Engineer: The target is a DUF86 domain-containing protein: MGKTVRFFLEHMLDQTGYLIEASRGMTKADFLADRTLRLAFERSLEIIGEAVAKIDDDFKAAHPDIPWRKMRGMRNVVAHVYWEVDHDILWHVVQHDVPVLHEQLKAVLASL

The starting binder is an antibody Fv: VH: EVQLVESGGGLVQPGGSLRLSCAASGYTSDDLVNNWVRQAPGKGLEWMGWILFFNESEIYADSVKGRFTFSLDTSKSTAYLQMNSLRAEDTAVYYCARKEKYTHTAYWGQGTLVTVSS VL: DIQMTQSPSSLSASVGDRVTITCKASQNTSKSLAWYQQKPGKAPKALIYSAKKLYSGVPYRFSGSGSGTDFTLTISSLQPEDFATYYCQQGLSSPWTFGQGTKVEIK

The two are predicted to dock like this:
């Protein structure tokens, strides 16, 4: 039983939506003080990257306006096994890159 | 073993342009960020900004914003620094420094000298 | 922007001495503080990240401490190869500013 492209896109949209909502009104100081929330943010970025890996290449080729490689790479921010994630970079990605991705995902899903 | 090599430094007149390269000795997809750092003769280290490998997101220090542009060729593990409207105060040794995502290893190139002088 | 101020600007010490260099941030940097060593004519070498964690291959005579605004690099027993300039750098918030440096000279 295979999962559809829509399934993976909806998972990604759910994660970007979570990141936007959970960071709403948050200061960087709040973010740095809340380790549990930082771990949740890290997991959300991993899920996005893993979901992109499951989308077939033909679909990606048909949607060149979506930065598939950049989305696949979001997990790279969190791929530290033994040390703290670079929290400045994580914060930048959540504040500046995630909202753009969220709108791109909404547009693709609307066109299906 | 990854080693970084900066190149493209030299003598340039004020107002001129120069493009620096920072190449890794081996191919790697594990780099997280490429930092550019410069050091004027007899002075300390100055962080100039970074570019992320995975999405090419960039941040610049105010001293270079608008004049300098970072870019990547991820297929060659190479970072580029385009410098425009150069000034005498841009005279420095230019380093690249990277952070590897799995080991939190920071590694530096040996630097390339840029001299801005008439 | 977070300003980083090192003390002292320079010092002279003998082989075997305990050397302490301080770094003060204008704002709380949590543990996001690194230390670098630079010998004349050479590229900087990373010593410490996250205020107190040593990079691989760094001798155990180097140690870091502190959090927030006040940080310390300590060399427990100075060796001839430790003659260098030392820099701190905060990594909490861009711009990732460096301290002005501390030159360590061997008597």
């Amino acid at each position: 039983m295979g999962k559809t492209v829509r399934f993976f896109l909806e998972h990604m949209l759910d994660q970007t939506g979570y990141l936007i909502e959970a960071s709403r009104g948050m200061t960087k100081a709040d973010f740095l003080a809340d380790r549990t929330l930082r771990l949740a943010f890290e997991r959300s970025l991993e899920i996005i990257g893993e979901a992109v890996a499951k989308i077939d290449d033909d679909f990606k080729a048909a949607h060149p306006d979506i930065p598939w490689r950049k989305m696949r790479g979001m997990r790279n921010v969190v791929a530290h096994v033994y040390w703290e994630v670079d929290h400045d970079i994580l914060w930048h990605v959540v504040q500046h890159d995630v909202p753009v991705l969220h709108e791109q995902l909404k547009a693709v899903l609307a066109s299906l | 073993e990854v080693q970084l090599v900066e190149s493209g430094g030299g003598l340039v007149q004020p107002g001129g342009s120069l493009r620096l390269s920072c190449a890794a000795s081996g191919y790697t997809s594990d780099d997280l960020v490429n930092n550019w750092v410069r050091q004027a003769p007899g002075k300390g280290l100055e962080w100039m900004g970074w570019i992320l490998f995975f999405n090419e997101s960039e941040i610049y220090a105010d001293s270079v914003k608008g004049r300098f542009t970072f870019s990547l060729d991820t297929s060659k593990s190479t970072a580029y620094l385009q410098m425009n409207s150069l000034r005498a105060e841009d005279t420095a040794v230019y380093y690249c420094a990277r952070k590897e995502k799995y080991t939190h290893t920071a590694y530096w190139g040996q630097g390339t000298l840029v001299t801005v002088s008439s | 922007d977070i300003q980083m101020t090192q003390s002292p600007s320079s010092l002279s010490a003998s082989v075997g001495d305990r050397v302490t260099i301080t770094c003060k941030a204008s704002q709380n940097t949590s543990k996001s503080l690194a230390w670098y060593q630079q010998k004349p004519g050479k590229a900087p070498k990373a010593l410490i990240y996250s205020a107190k964690k040593l990079y691989s291959g760094v001798p155990y005579r180097f140690s870091g401490s502190g959090s927030g605004t006040d940080f310390t690099l300590t060399i427990s027993s100075l060796q001839p190869e430790d003659f260098a300039t030392y820099y701190c750098q905060q990594g909490l918030s861009s711009p990732w500013t460096f301290g002005q440096g501390t030159k360590v000279e061997i008597k």

How does it sit, numbering each chain sequentially?

Analyst: All structures and binding effects here are computed predictions, with no experimental measurements behind them. In CDR-H2, heavy-chain Phe54 lies against a target helix at Gly73, Met74 and Val77, while its neighbours reach target Lys70, His92 and Asp97. Heavy-chain Leu32, Val33 and Leu52 gather around target Ile89, and CDR-H3 meets the target loop at Ala79 and His80. Light-chain Ser94 and Trp96 hydrogen-bond to target Asp88, and light-chain Leu92 rests on target Leu32.

Engineer: What do heavy-chain F53T and Y102D do?

Analyst: Predicted binding is stronger, and this variant becomes the working design. In CDR-H3, heavy-chain Tyr102 leans on target Ala79, whereas aspartate hydrogen-bonds to target His80. A short acceptor plausibly suits that histidine, although heavy-chain Lys101 loses its backbone bond there. Heavy-chain position 53 only grazes target Arg69 either way, but the edits' contributions cannot be separated.

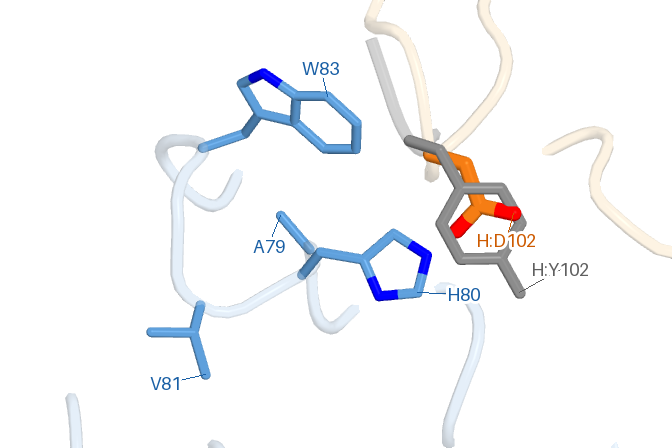
Heavy-chain Y102D near target Ala79 and His80, with the old side chain gray, the new one orange and target residues blue. These views use one predicted model apiece and draw its polar contacts as dashes; the text goes by what most predictions agree on, which may be fewer bonds.

Engineer: How about light-chain K31H and S94G?

Analyst: They are predicted to weaken binding. Glycine has no hydroxyl, and light-chain position 94 loses its hydrogen bonds to target Asp88, a likely cost. The histidine merely brushes target Glu84, where lysine had no steady contact, and the binder shifts.

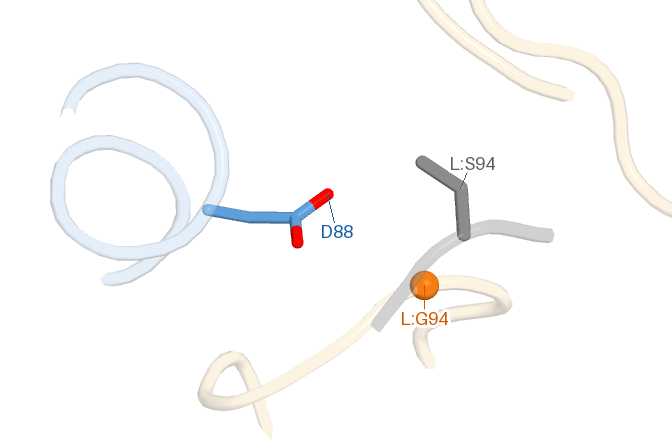
Light-chain S94G beside target Asp88.

Engineer: And heavy-chain V33I with light-chain S50Y?

Analyst: That variant underperforms in silico. The isoleucine keeps target Ile89 and adds His80, but tyrosine replaces serine's hydrogen bond to target Glu84 with simple packing. The binder moves, perhaps to fit the added bulk, and heavy-chain Phe54 loses target Met74.

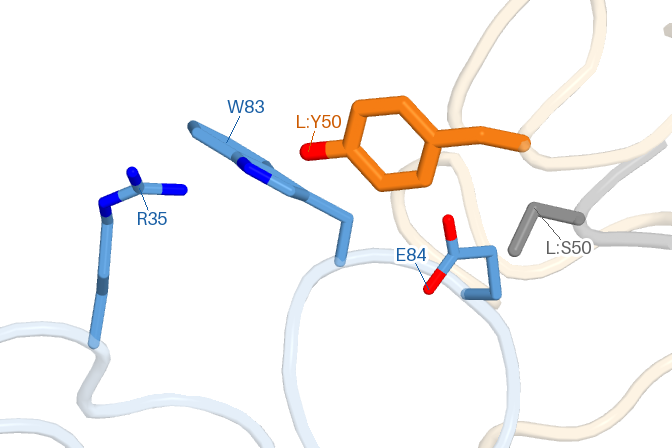
Light-chain S50Y with target Arg35, Trp83 and Glu84.

Engineer: What happens with heavy-chain L52F and E56P?

Analyst: Predicted binding is far weaker. In the working design, the leucine sits against target Ile89 and the glutamate skims target Lys70. The variant cannot be placed reliably, so crowding by the ring or distortion of CDR-H2 by proline is conjecture.

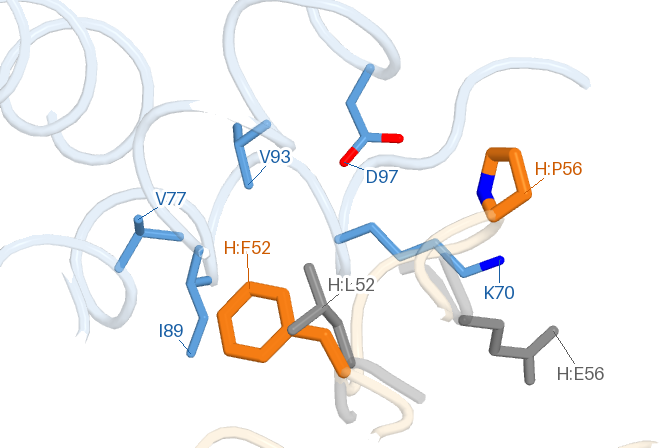
Heavy-chain L52F and E56P with target Lys70, Val77 and Ile89.

Engineer: Heavy-chain H104Y with light-chain Y49G?

Analyst: This pair is predicted to bind worse. The CDR-H3 histidine rests against target Trp83, which the light-chain framework tyrosine also touches lightly. Neither replacement holds a steady contact, so leaving that aromatic surface uncovered may be the cost.

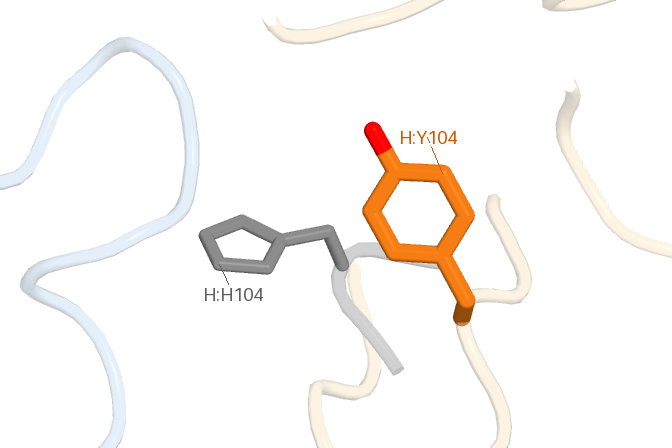
Heavy-chain H104Y, with the old binder laid onto the new pose and no target residue close enough to draw.

Engineer: What of heavy-chain F54T and T103R?

Analyst: The variant is inferior by the score. Arginine gives heavy-chain position 103 a new bond to the backbone of target Glu84. However, the threonine replacing heavy-chain Phe54 meets target Asn76 instead of Gly73, Met74 and Val77, and the pose changes. It is probably too small and polar to cover that patch.

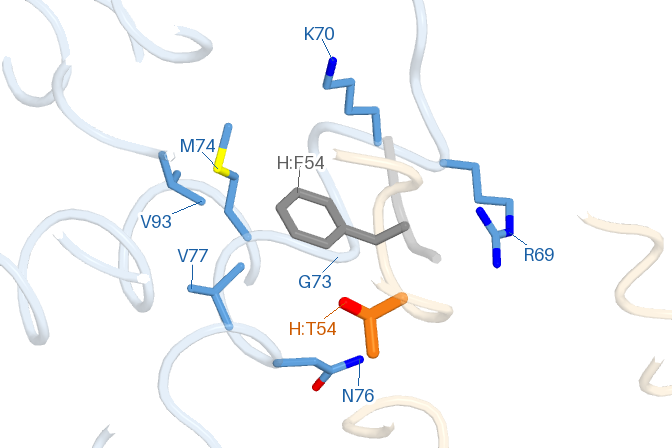
Heavy-chain F54T with target Gly73, Met74, Asn76 and Val77.

Engineer: And heavy-chain N55E plus light-chain S93Q?

Analyst: They are predicted to weaken binding greatly, and no dependable pose emerges. Heavy-chain Asn55 hydrogen-bonds to target Asp97, so glutamate there could set acid against acid. Light-chain Ser93 only grazes target Lys28 and Asp88, and glutamine's effect is unclear.

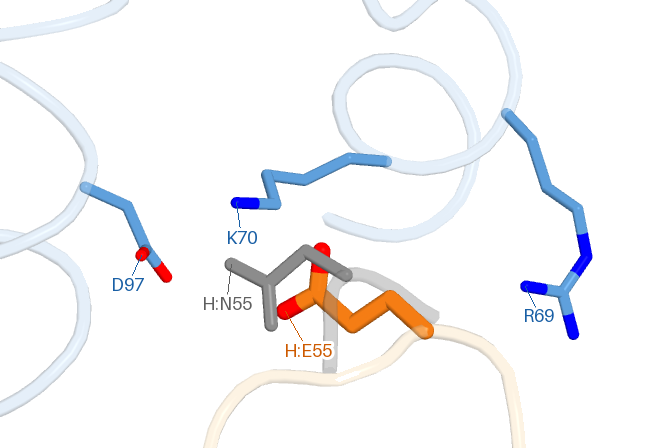
Heavy-chain N55E near target Arg69, Lys70 and Asp97.

Engineer: How do heavy-chain F54V and S57A fare?

Analyst: They underperform badly in silico, leaving the placement uncertain. Valine presumably covers less of target Gly73, Met74 and Val77 than the ring does, and alanine lacks the hydroxyl that bonds to target His92 and Asp97.

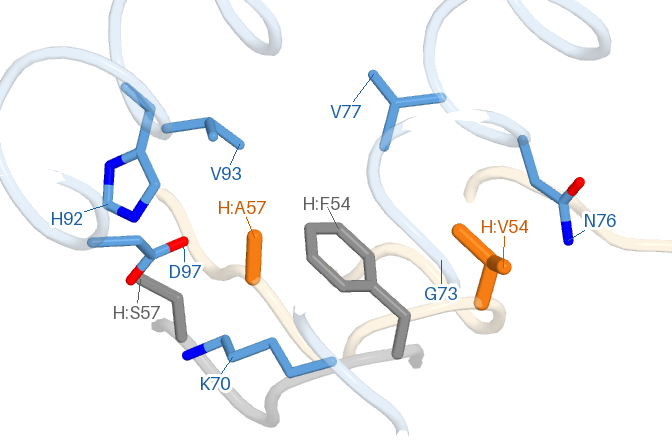
Heavy-chain F54V and S57A with target Gly73, Val77, His92 and Asp97.

Engineer: What about heavy-chain D31Y and light-chain S93N?

Analyst: Predicted binding is weaker. Asparagine turns a faint contact with target Lys28 into a hydrogen bond, while heavy-chain position 31 goes from brushing target Asn76 to brushing His80. Losses elsewhere may outweigh the gain: heavy-chain Lys101 and Asp102 stop packing against target Asn76 and His80, respectively.

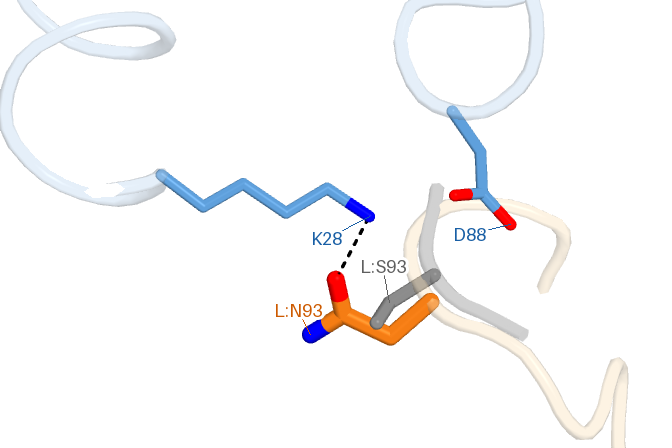
Light-chain S93N with target Lys28 and Asp88.

Engineer: Heavy-chain F54Y with light-chain W96Y?

Analyst: This variant is predicted to bind far worse, with no trustworthy pose to explain why. The heavy-chain edit may push a hydroxyl into the nonpolar patch around target Met74. On the light chain, tyrosine may not match tryptophan's reach across target Asp86, Asp88 and Ile89.

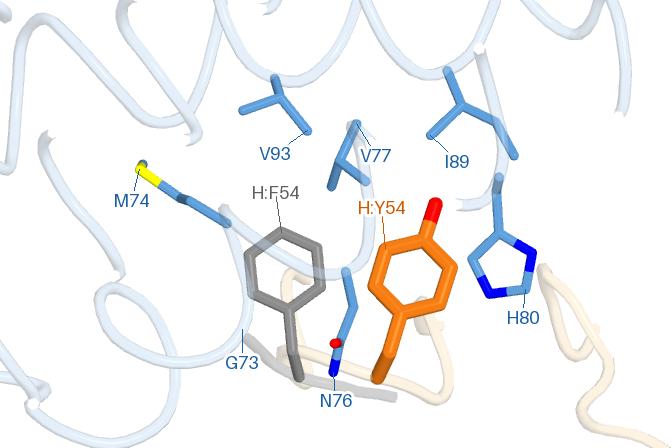
Heavy-chain F54Y near target Gly73, Met74 and Val77.

Engineer: And light-chain K31T with S94R?

Analyst: The pair is far inferior by the score, and its contacts cannot be assigned. Light-chain Lys31 has no steady partner to lose, whereas light-chain Ser94 bonds to target Asp88. Arginine's charge complements that acid, but it may be too long for the space.

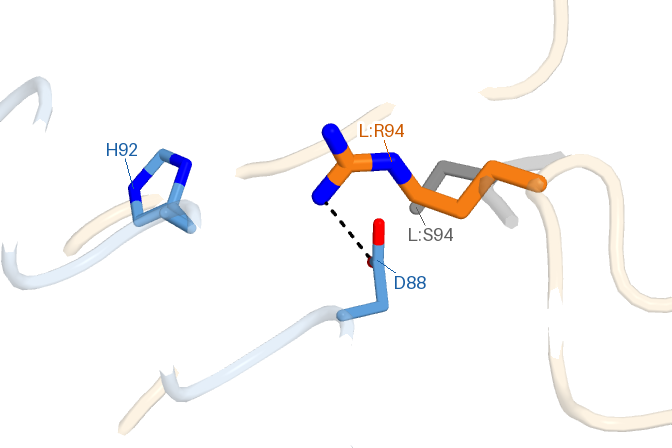
Light-chain S94R with target Asp88 and His92.

Engineer: What comes of light-chain G91S and S93D?

Analyst: They are predicted to strengthen binding, and both enter the working design. Aspartate converts serine's slight contact with target Lys28 into a salt bridge, which seems to outweigh the nearby like charge of target Asp88. Light-chain position 91 skims target Asp86 and Asp88 before and after, so its share is unknown.

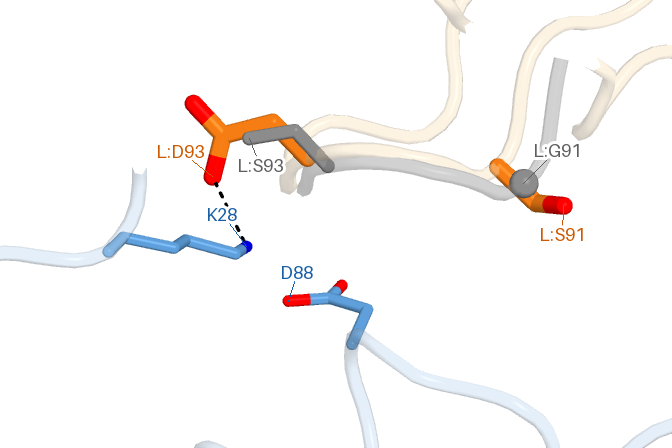
Light-chain S93D and G91S near target Lys28 and Asp88.

Engineer: How about light-chain Y49T and W96Y?

Analyst: Predicted binding is weaker. Tyrosine loses tryptophan's packing across target Asp86, Asp88 and Ile89 and its hydrogen bond to Asp88. Light-chain Ser94 also loses a bond to that acid, suggesting the larger ring supports its neighbour. The threonine gives up a faint contact with target Trp83.

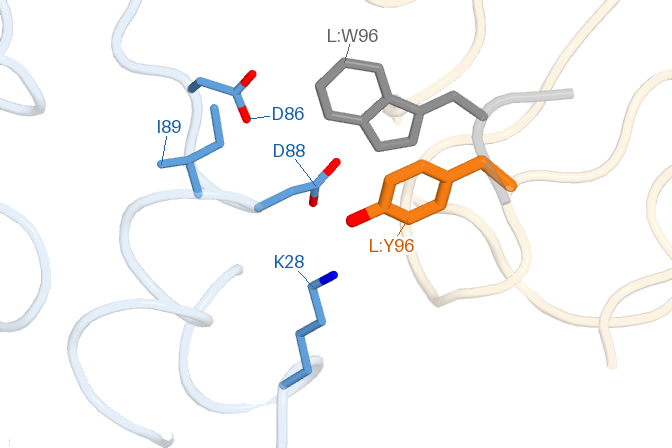
Light-chain W96Y with target Asp86, Asp88 and Ile89.

Engineer: Heavy-chain V33Y and F54Q?

Analyst: The variant underperforms by a wide margin in silico. Tyrosine, like valine, contacts target Ile89. Glutamine hydrogen-bonds to target Asn76 but abandons Gly73, Met74 and Val77, so a polar bond appears a poor substitute for covering this surface.

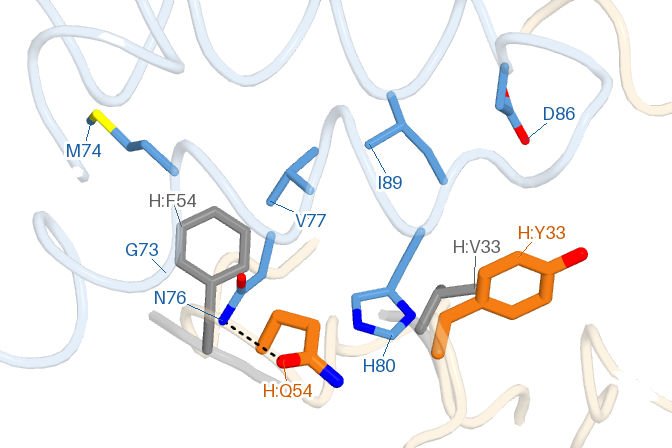
Heavy-chain F54Q and V33Y with target Met74, Asn76, Val77 and Ile89.

Engineer: What do heavy-chain N55S and light-chain L92I give?

Analyst: The variant is predicted to bind better and becomes the working design. Both positions keep their partners: target Lys70 and Asp97 for serine, target Lys28 and Leu32 for isoleucine. Heavy-chain Thr53 and Phe54 gain backbone hydrogen bonds to target Arg69, though light-chain Ser50 loses its bond to target Glu84. The smaller serine may let CDR-H2 settle closer, but neither edit is isolated.

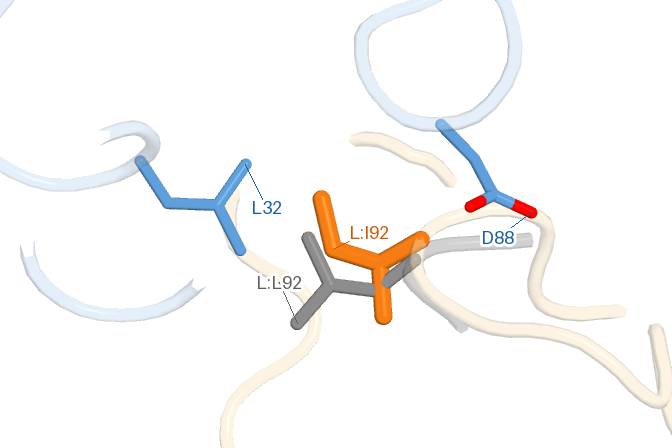
Light-chain L92I beside target Leu32 and Asp88.

Engineer: And heavy-chain S55P with S57T?

Analyst: Predicted binding is much weaker. Threonine still reaches target His92 and Asp97. Proline loses serine's bond to target Asp97 and spreads onto the patch used by heavy-chain Phe54, which loses its backbone bond to target Arg69. Its rigid ring probably reshapes the loop.

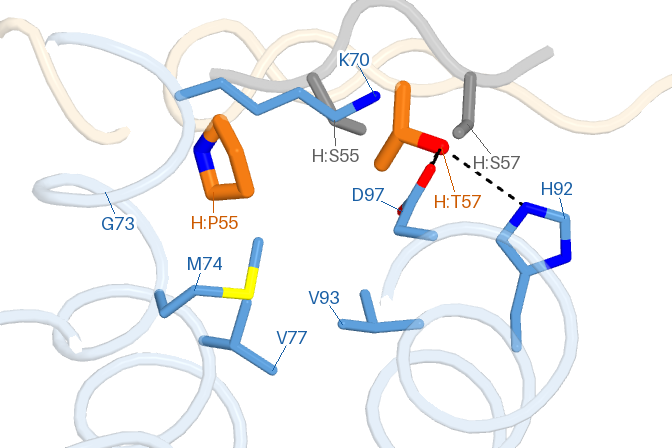
Heavy-chain S55P and S57T with target Lys70, Met74, His92 and Asp97.

Engineer: What about heavy-chain L52I and light-chain S50L?

Analyst: This variant outperforms the working design in silico and replaces it. Heavy-chain position 52 moves from target Ile89 to His92, and the light-chain leucine lies against target Glu84, which serine hardly reached. Heavy-chain Ser29 also gains a backbone bond to target Asn76. Medium-sized aliphatic side chains may fit these spaces better than the aromatic ones tried earlier.

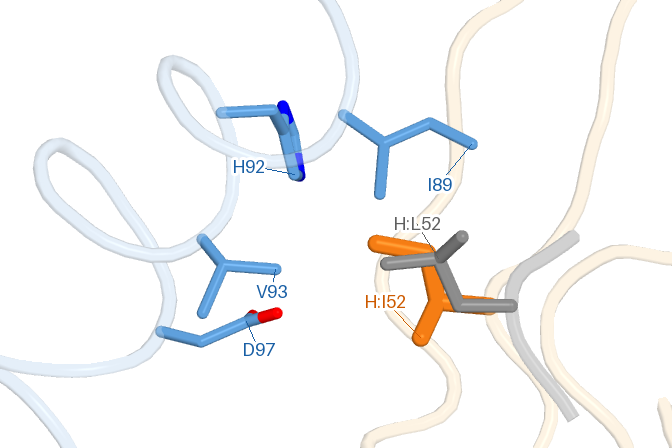
Heavy-chain L52I near target Ile89 and His92.

Engineer: How do heavy-chain F54I and H104I fare?

Analyst: They are predicted to weaken binding sharply. At heavy-chain position 54, isoleucine keeps target Gly73 and Val77 but loses Arg69, Lys70 and Met74, suggesting that hydrophobicity alone is insufficient. The other edit removes a marginal contact with target Glu84. The binder shifts, and CDR-H1 loses its backbone bonds to target Asn76.

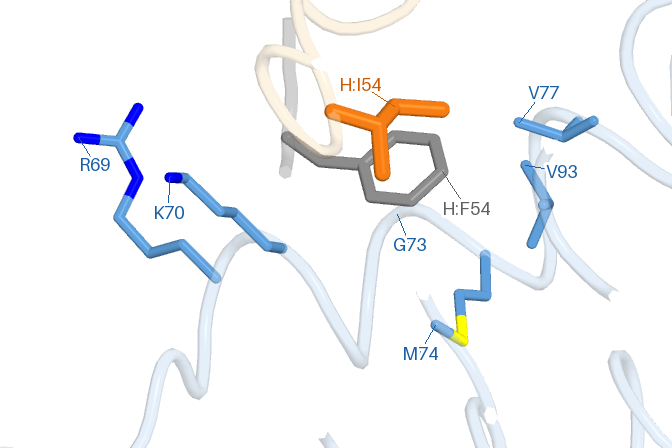
Heavy-chain F54I with target Arg69, Lys70, Gly73, Met74 and Val77.

Engineer: Which design is best overall?

Analyst: The one carrying heavy-chain L52I, F53T, N55S and Y102D with light-chain S50L, G91S, L92I and S93D. It is predicted to bind far better than the start.

Its sequence is: VH: EVQLVESGGGLVQPGGSLRLSCAASGYTSDDLVNNWVRQAPGKGLEWMGWIITFSESEIYADSVKGRFTFSLDTSKSTAYLQMNSLRAEDTAVYYCARKEKDTHTAYWGQGTLVTVSS VL: DIQMTQSPSSLSASVGDRVTITCKASQNTSKSLAWYQQKPGKAPKALIYLAKKLYSGVPYRFSGSGSGTDFTLTISSLQPEDFATYYCQQSIDSPWTFGQGTKVEIK

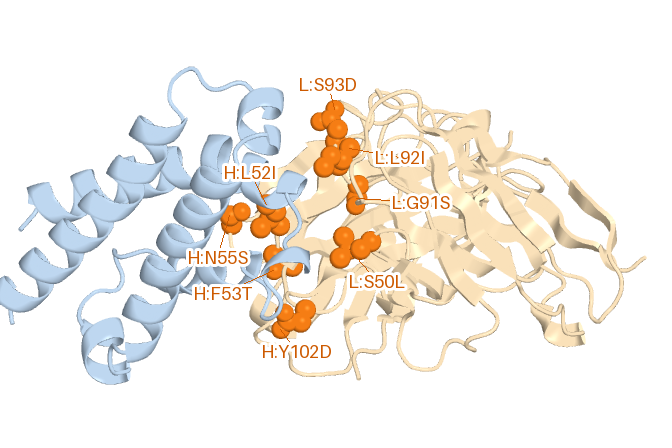
The whole final complex, with the target pale blue, the binder pale orange and side chains that differ from the start as orange spheres.

Engineer: What does this target want from a binder?

Analyst: Since the edits come in pairs, preferences at single positions are inferences. The predictions favor a flat, nonpolar ring, heavy-chain Phe54, over target Gly73, Met74 and Val77, where glycine leaves the helix surface open. They also favor light-chain Trp96 and Ser94 at target Asp88. Every variant replacing one of these binder residues underperforms in silico. Hydrophobic packing supports them, with heavy-chain Leu32 and Val33 on target Ile89, heavy-chain Trp50, Ile52 and Ile59 on target His92, and light-chain Leu50 and Ile92 on target Glu84 and Leu32, respectively.

Around that core, the predictions favor short polar side chains with matched partners: heavy-chain Ser55 and Ser57 for target Asp97, heavy-chain Asp102 for target His80, and light-chain Asp93 for target Lys28. They disfavor proline at heavy-chain positions 55 and 56, glutamate facing target Asp97, and aromatic bulk at heavy-chain positions 33 and 52 or light-chain position 50.